# Designing a nanobody against ribosomal protein bS6

The target was small ribosomal subunit protein bS6 from Alphaproteobacteria.

Target sequence: MPLYEHVLIARQDLSNAQAESLVEHFGTVLSDNGGTLVDSEYWGVKTMAYKIKKNRKGHYAMMRTDAPAPAVQEMERLMRLHDDVMRVMTIKVDAHEDGPSVQMQKRDERRERR

Starting nanobody, numbered sequentially along the chain: QVQLQESGGGLVQPGGSLRLSCAASGFTFGSYTASWVRQAPGEGREWVSTIRWSDGKTYYADSVEGRFTIARDNVKNTLYLLMDSLKSDDTAVYYCARLYRLDSGGFRNYWGQGTQVTVSS

The two are predicted to dock like this:
């Protein structure tokens, strides 16, 4: 089955828990359509390149998935309709990497310096 | 470190019943959702059922609704699938999967090794 990575950006005014629950919700959507959420990462609140409705920040999360294309298309359709989701970006990959992404390593380094 | 082990599979006649178990061990901070997924020979994976660990809300594929029951035991950290009115189309390897919330704020899905269910007259 094809492999994908997704980056989801949720509106700034959610709690961390609410943003993480979006990932669980969309993982369930994927399962209902014959796909699988392999894992995900929560990257934290990050500054966007442009404002959306006067917000410059959003909750960033990454999902690694293993799913047929129709399942991904349905998940993305629902993400784009969701009031709390500001943006979703998807790429098809040849393999999922093990372990934390570079974004997680940068997030953890920043938290340690506080 | 999380290990999942399914058990309870076997050979049954049509109309029969089985109870599958999935025991979890290893270091975990809890389970967010748990699922059963099956795979027949030469077929892709088919989602069967999901339970949300926190409140016990259940979800079923149309093909099994009314015949299968997903359940959990928080004390034993064990997931169950009660299968009634089994049909030959239910023949498959059954896997449990548990989605765990990580300290880092993400999720990871863990899979067991599978247990064979064969429904044959």
């Amino acid at each position: 089955m094809p492999l994908y990575e997704h980056v989801l950006i949720a509106r700034q005014d959610l709690s961390n828990a609410q943003a993480e629950s979006l990932v669980e919700h969309f993982g369930t959507v994927l399962s209902d359509n014959g796909g699988t959420l392999v894992d995900s990462e929560y990257w934290g609140v990050k500054t966007m390149a442009y404002k959306i409705k006067k917000n410059r920040k959003g909750h960033y999360a990454m999902m690694r998935t293993d799913a047929p294309a129709p399942a991904v298309q349905e998940m993305e359709r629902l993400m784009r309709l969701h009031d709390d989701v500001m943006r979703v970006m998807t790429i098809k990959v040849d393999a999922h990497e093990d372990g934390p992404s570079v974004q997680m390593q940068k997030r953890d380094e920043r938290r340690e310096r506080r | 470190q999380v290990q999942l082990q399914e058990s309870g599979g076997g050979l049954v006649q049509p109309g029969g019943s089985l109870r599958l178990s999935c025991a979890a061990s290893g270091f975990t901070f809890g389970s967010y959702t748990a699922s059963w997924v099956r795979q027949a020979p030469g077929e892709g994976r088919e989602w069967v059922s999901t339970i949300r660990w926190s409140d016990g809300k259940t979800y079923y594929a149309d093909s099994v609704e009314g015949r299968f029951t997903i359940a959990r035991d928080n004390v034993k950290n064990t997931l169950y699938l009660l299968m009634d009115s089994l049909k030959s189309d239910d023949t498959a390897v059954y896997y449990c999967a548990r989605l765990y919330r990580l300290d880092s704020g993400g999720f990871r899905n863990y899979w067991g090794q599978g247990t064979q269910v064969t429904v044959s007259s």

All structures and binding effects described here came from computation, and none was measured.

## Step 1: R52H/Y59R

The paired CDR2 mutations R52H/Y59R ranked higher than the starting design. Binder Arg52 had only grazed target Glu24, and binder Tyr59 had made no consistent contact. The new His52 rested against target Thr28 and hydrogen-bonded to target Asp32, while Arg59 lay against the same aspartate and formed a salt bridge with it. In CDR3, binder Asn109 also gained packing against target Val38.

A hydrogen-bond donor and a positive charge both suit an exposed carboxylate, which probably explained the gain, although neither mutation could be credited alone. The double mutant became the current lead.

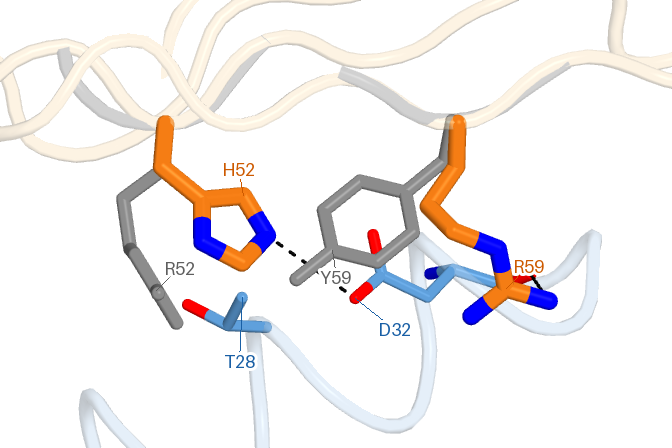
R52H/Y59R near target Thr28 and Asp32, with the old binder laid onto the new pose, old side chains in gray, new ones in orange and target residues in blue. Dashes in these pictures mark polar contacts in a single prediction; only those that persist from model to model count as bonds in the text.

## Step 2: F107R

With F107R in CDR3, the design ranked far lower than the current lead. Binder Phe107 had laid its ring against Val23 and Glu24 on a target helix, while its backbone hydrogen-bonded to Ser40 on a target strand. With arginine there, the nanobody could not be placed reliably.

Arginine might have seemed a natural partner for target Glu24, but its long, charged side chain may have been a poor fit beside the nonpolar target Val23. Phe107 stayed in the binder.

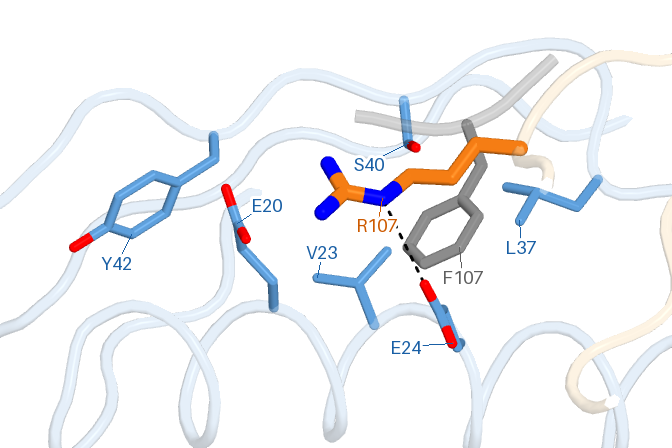
F107R shown with target Glu20, Val23, Glu24, Leu37, Ser40 and Tyr42.

## Step 3: R108I

R108I, at the next CDR3 position, ranked far lower and was dropped. Binder Arg108 had lain against target Asp39, and the isoleucine variant gave no dependable model of the complex. The mutation removed a positive charge beside an acidic residue and substituted a shorter, branched hydrocarbon. Either the lost attraction or the changed shape could have been responsible.

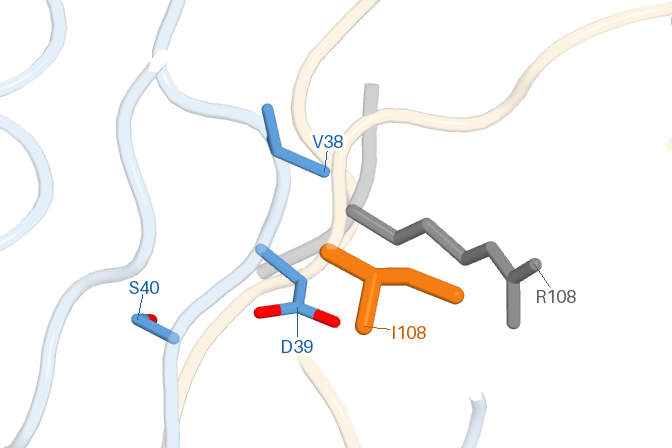
R108I beside target Val38, Asp39 and Ser40.

## Step 4: R59T

The CDR2 mutation R59T left the ranking about the same. Binder Arg59 had offered target Asp32 both packing and a salt bridge, and Thr59 replaced these with a hydrogen bond to the same residue. This suggested that a neutral polar partner could serve the aspartate about as well as a charged one. The current lead kept Arg59.

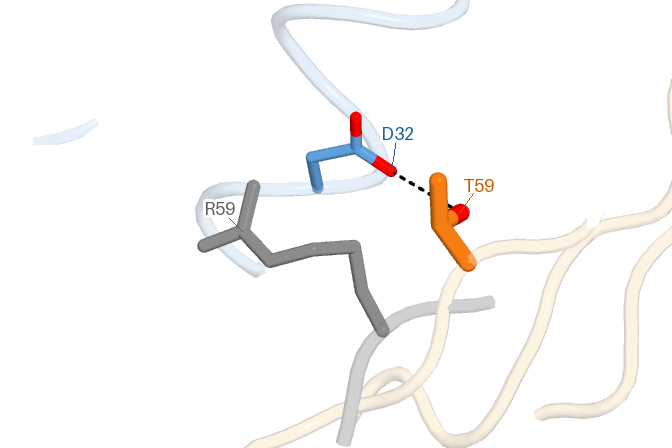
R59T next to target Asp32.

## Step 5: R101K

R101K in CDR3 ranked higher. Binder Arg101 had formed a salt bridge with target Glu20, and Lys101 preserved it while also settling against the glutamate. The charge was unchanged, so the benefit probably came from fit, with the slimmer lysine approaching the helix more comfortably than arginine's broad guanidinium group. R101K joined R52H/Y59R in the current lead.

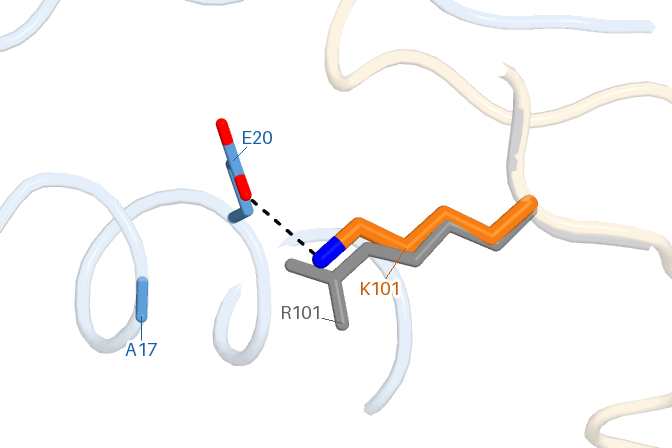
R101K with target Ala17 and Glu20.

## Step 6: G106M

The variant carrying G106M in CDR3 ranked far lower. Binder Gly106 had made only glancing contact with target Ser40, Glu41 and Tyr42, yet with methionine no convincing bound arrangement emerged.

A residue with little contact can still matter. Glycine takes up minimal space and allows backbone angles that other residues resist, and either property may have helped the loop approach the target strand. The glycine was retained.

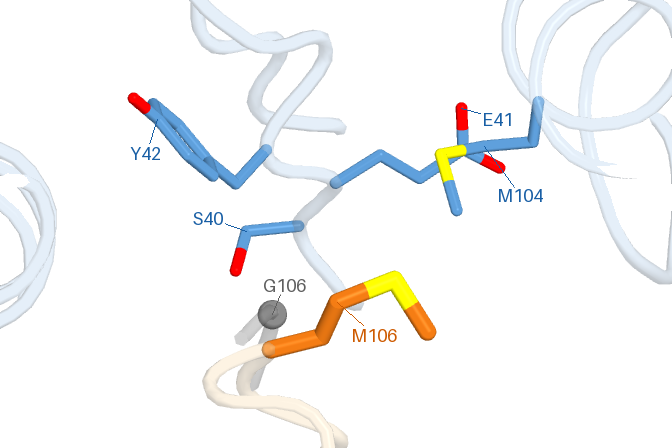
G106M among target Ser40, Glu41, Tyr42 and Met104.

## Step 7: F107Y

F107Y ranked level with the current lead. Like phenylalanine, binder Tyr107 leaned on target Val23 and Glu24 and kept the backbone hydrogen bonds to target Ser40. Its hydroxyl added a hydrogen bond to the backbone of target Glu20.

A polar group must give up water to bond with a partner, which may be why the extra contact brought no net benefit. The mutation was not carried forward.

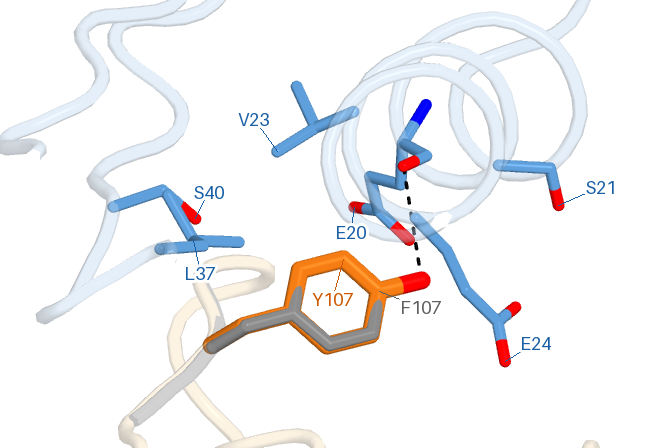
F107Y with target Glu20, Ser21, Val23, Glu24, Leu37 and Ser40.

## Step 8: S104D/F107N

Made together in CDR3, S104D/F107N ranked far lower. The backbone of binder Ser104 had hydrogen-bonded to target Arg107, and binder Phe107 had linked target Val23 and Glu24 on the helix with Ser40 on the strand. The variant's position on the target was too uncertain to assign contacts.

The pair added a negative charge near a largely acidic surface and removed an aromatic ring. This step could not separate those effects, and both mutations were discarded.

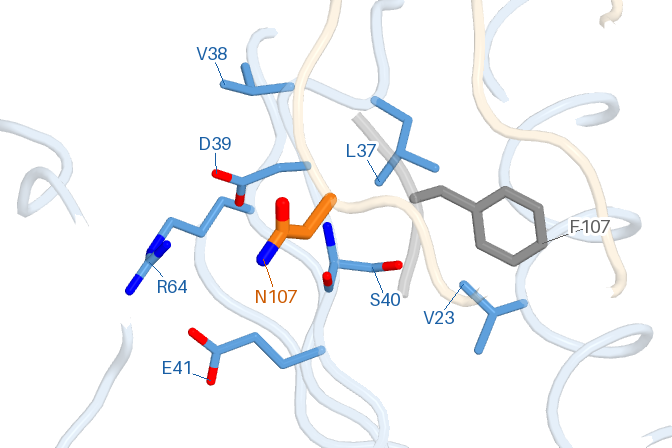
F107N from the double mutant, laid onto the earlier design's pose, with target Val23, Leu37 through Glu41, and Arg64.

## Step 9: F107W

After F107W, the ranking was essentially unchanged. Binder Trp107 behaved much as tyrosine had, covering target Val23 and Glu24, maintaining the backbone bonds to target Ser40 and adding a hydrogen bond to the backbone of target Glu20. The site thus accommodated phenylalanine, tyrosine and tryptophan without an evident preference, and the current lead kept Phe107.

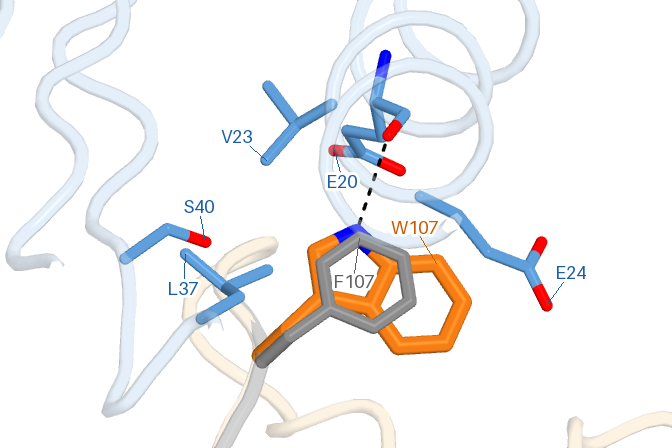
F107W alongside target Glu20, Val23, Glu24, Leu37 and Ser40.

## Step 10: G106K/F107T

The combination G106K/F107T ranked lower. Where binder Gly106 had skimmed the target strand, Lys106 reached target Met104 and formed a salt bridge with target Asp108. Binder Thr107 lost the ring's contacts with target Val23 and Glu24, but kept the backbone pairing with target Ser40 and bonded to that serine through its hydroxyl. Elsewhere, binder Tyr32 gained a hydrogen bond to target Glu24, and binder Gly105 paired its backbone with that of target Tyr42.

The new contacts apparently did not repay the loss of the ring, the glycine or both. Neither mutation was kept.

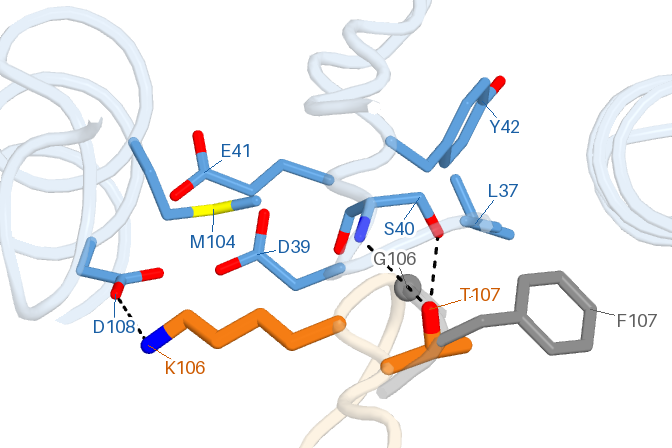
G106K/F107T with target Leu37, Asp39 through Tyr42, Met104 and Asp108.

## Step 11: F107N

On its own, F107N ranked far lower. Binder Phe107 had engaged target Val23, Glu24 and Ser40, whereas the asparagine variant had no well-defined placement. In this sequence, the loop may have depended on the ring to hold it against the helix.

The current lead was the same as in step 8, so F107N was sufficient to produce a drop like that one, although the effect of S104D remained unknown. The binder again kept Phe107.

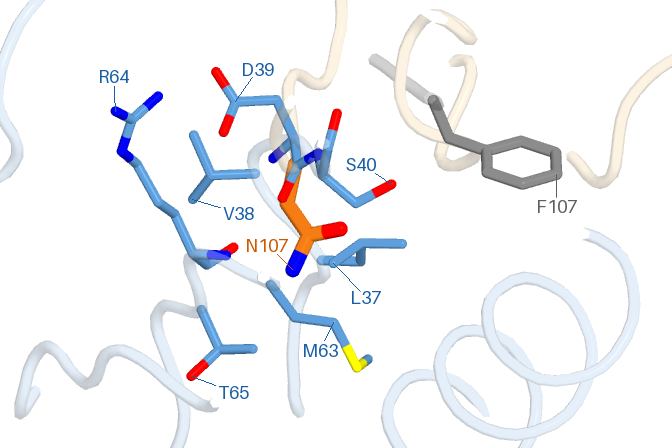
The F107N variant laid onto the earlier design's pose, with target Leu37 through Ser40 and Met63 through Thr65.

## Step 12: G105A

G105A in CDR3 sent the design far lower in the ranking. Binder Gly105 had only brushed target Glu20 and Tyr42, but adding a methyl group left the complex unresolved in the prediction. Such light contacts did not explain so large an effect. The loop may have needed a turn that glycine adopts most easily, and Gly105 stayed.

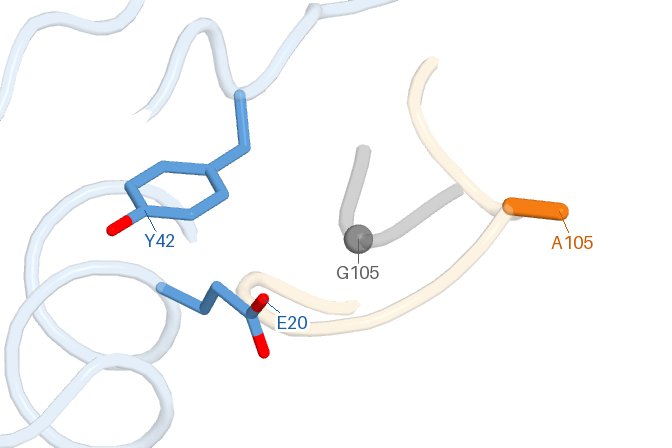
The G105A variant laid onto the earlier design's pose, with target Glu20 and Tyr42.

## Step 13: S35T/G105Y

S35T/G105Y, which altered CDR1 and CDR3, ranked far lower and was set aside. Binder Ser35 had been in marginal contact with target Ser31, as had binder Gly105 with target Glu20 and Tyr42. No trustworthy binding geometry was found for the variant. Losing the glycine was a plausible cause given step 12, but a contribution from S35T could not be excluded.

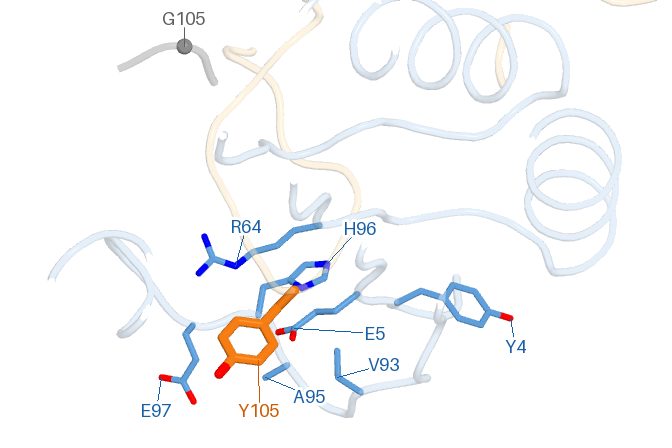
G105Y from the double mutant, laid onto the earlier design's pose, with target Tyr4, Glu5, Arg64, Val93, Ala95, His96 and Glu97.

## Step 14: N109T

With N109T near the end of CDR3, the design ranked higher. Binder Asn109 had hydrogen-bonded to the backbone of target Leu37 and paired backbone to backbone with target Val38. Thr109 preserved those bonds and packed against target Thr36 instead of Val38. Binder Phe107 also gained contact with target Glu20.

Threonine's branched side chain favors an extended backbone, so it may have steadied the pairing with the target strand while still supplying a polar group. N109T entered the current lead.

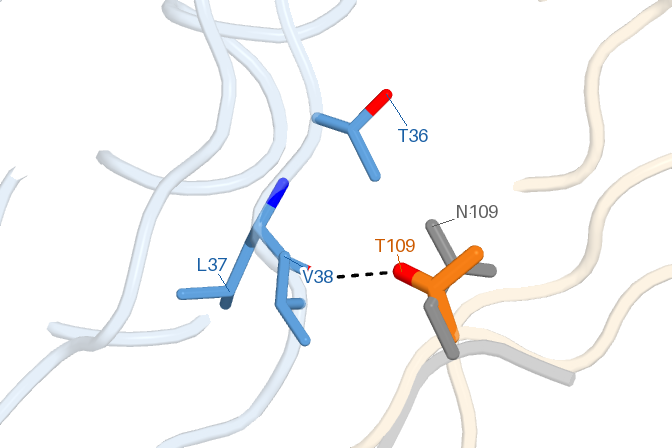
N109T beside target Thr36, Leu37 and Val38.

## Step 15: F107N

F107N, now made in the presence of binder Thr109, ranked far higher. The phenylalanine's contacts with target Glu20, Val23 and Glu24 disappeared. Binder Asn107 instead sat against target Leu37, kept the backbone bonds to target Ser40 and added a side-chain hydrogen bond to that serine. Binder Thr50 gained contact with target Ser31, binder Leu99 met target Gly27, and binder Lys101 shifted its packing from target Glu20 to Glu24.

Only N109T distinguished this variant from the one in step 11, so the effect of asparagine depended on its neighbor. Perhaps Thr109 secured the strand pairing enough to make the ring dispensable, allowing a smaller residue to bring the surfaces closer. F107N was carried forward.

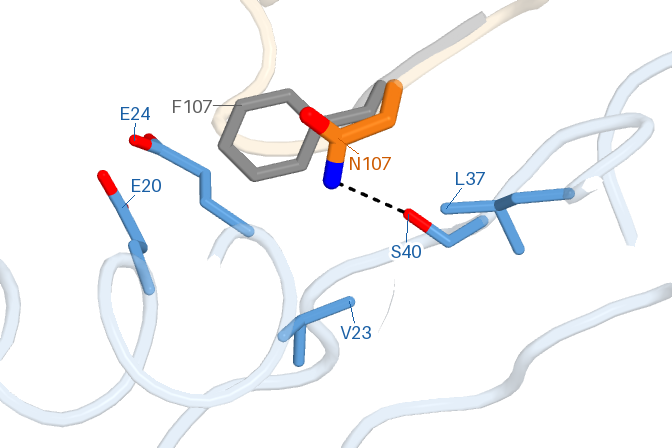
F107N with target Glu20, Val23, Glu24, Leu37 and Ser40.

## Step 16: Y32E

The CDR1 mutation Y32E ranked lower. Binder Tyr32 had rested against target Glu24. Glu32 still touched it but brought a like charge close, and binder Lys101 lost its packing against that same target residue. Repulsion between the carboxylates was the likely cause, and the tyrosine was retained.

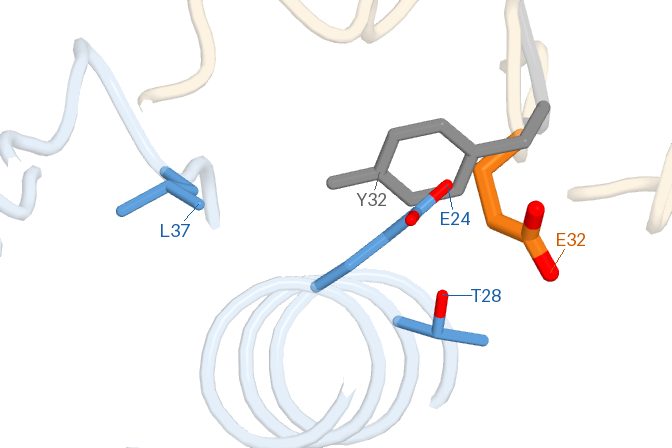
Y32E near target Glu24, Thr28 and Leu37.

## The final design

The best design came from step 15 and carried R52H/Y59R/R101K/F107N/N109T. It ranked far higher than the starting nanobody, and its interface was predicted with confidence.

Final sequence: QVQLQESGGGLVQPGGSLRLSCAASGFTFGSYTASWVRQAPGEGREWVSTIHWSDGKTRYADSVEGRFTIARDNVKNTLYLLMDSLKSDDTAVYYCARLYKLDSGGNRTYWGQGTQVTVSS

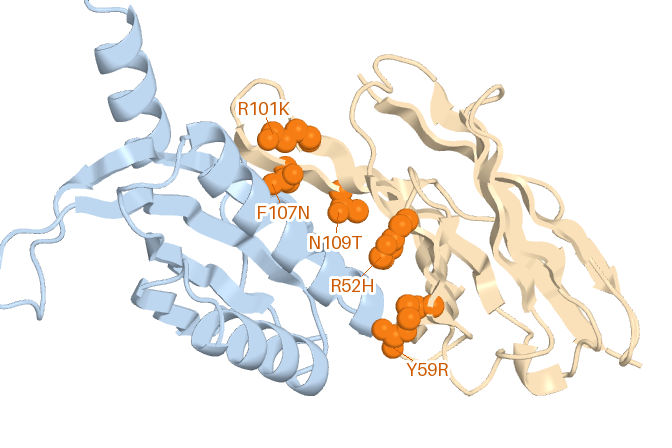
The whole final complex, with the target in pale blue, the binder in pale orange and side chains that differ from the start as orange spheres.

## What this target wants from a binder

The predictions favored a CDR3 that ran along the target strand from Thr36 to Ser40, with binder positions 109 and 107 pairing their backbones with target Val38 and Ser40. They preferred threonine at binder position 109 and arginine at 108, which formed a salt bridge with target Asp39 in the final model. Aromatic residues did best at binder position 107 alongside Asn109, but with Thr109, asparagine ranked far above phenylalanine.

Along the acidic target helix, the models favored positive charges and hydrogen-bond donors. Binder Lys101 bridged target Glu20 and Glu24, while binder His52 and either arginine or threonine at position 59 engaged target Asp32. Binder Tyr32, Trp47, Leu99 and Trp111 supplied packing around these polar contacts.

The predictions argued against an acidic residue at binder position 32, arginine at 107 and isoleucine at 108. They also favored leaving binder Gly105 and Gly106 alone, since every variant that replaced either ranked lower.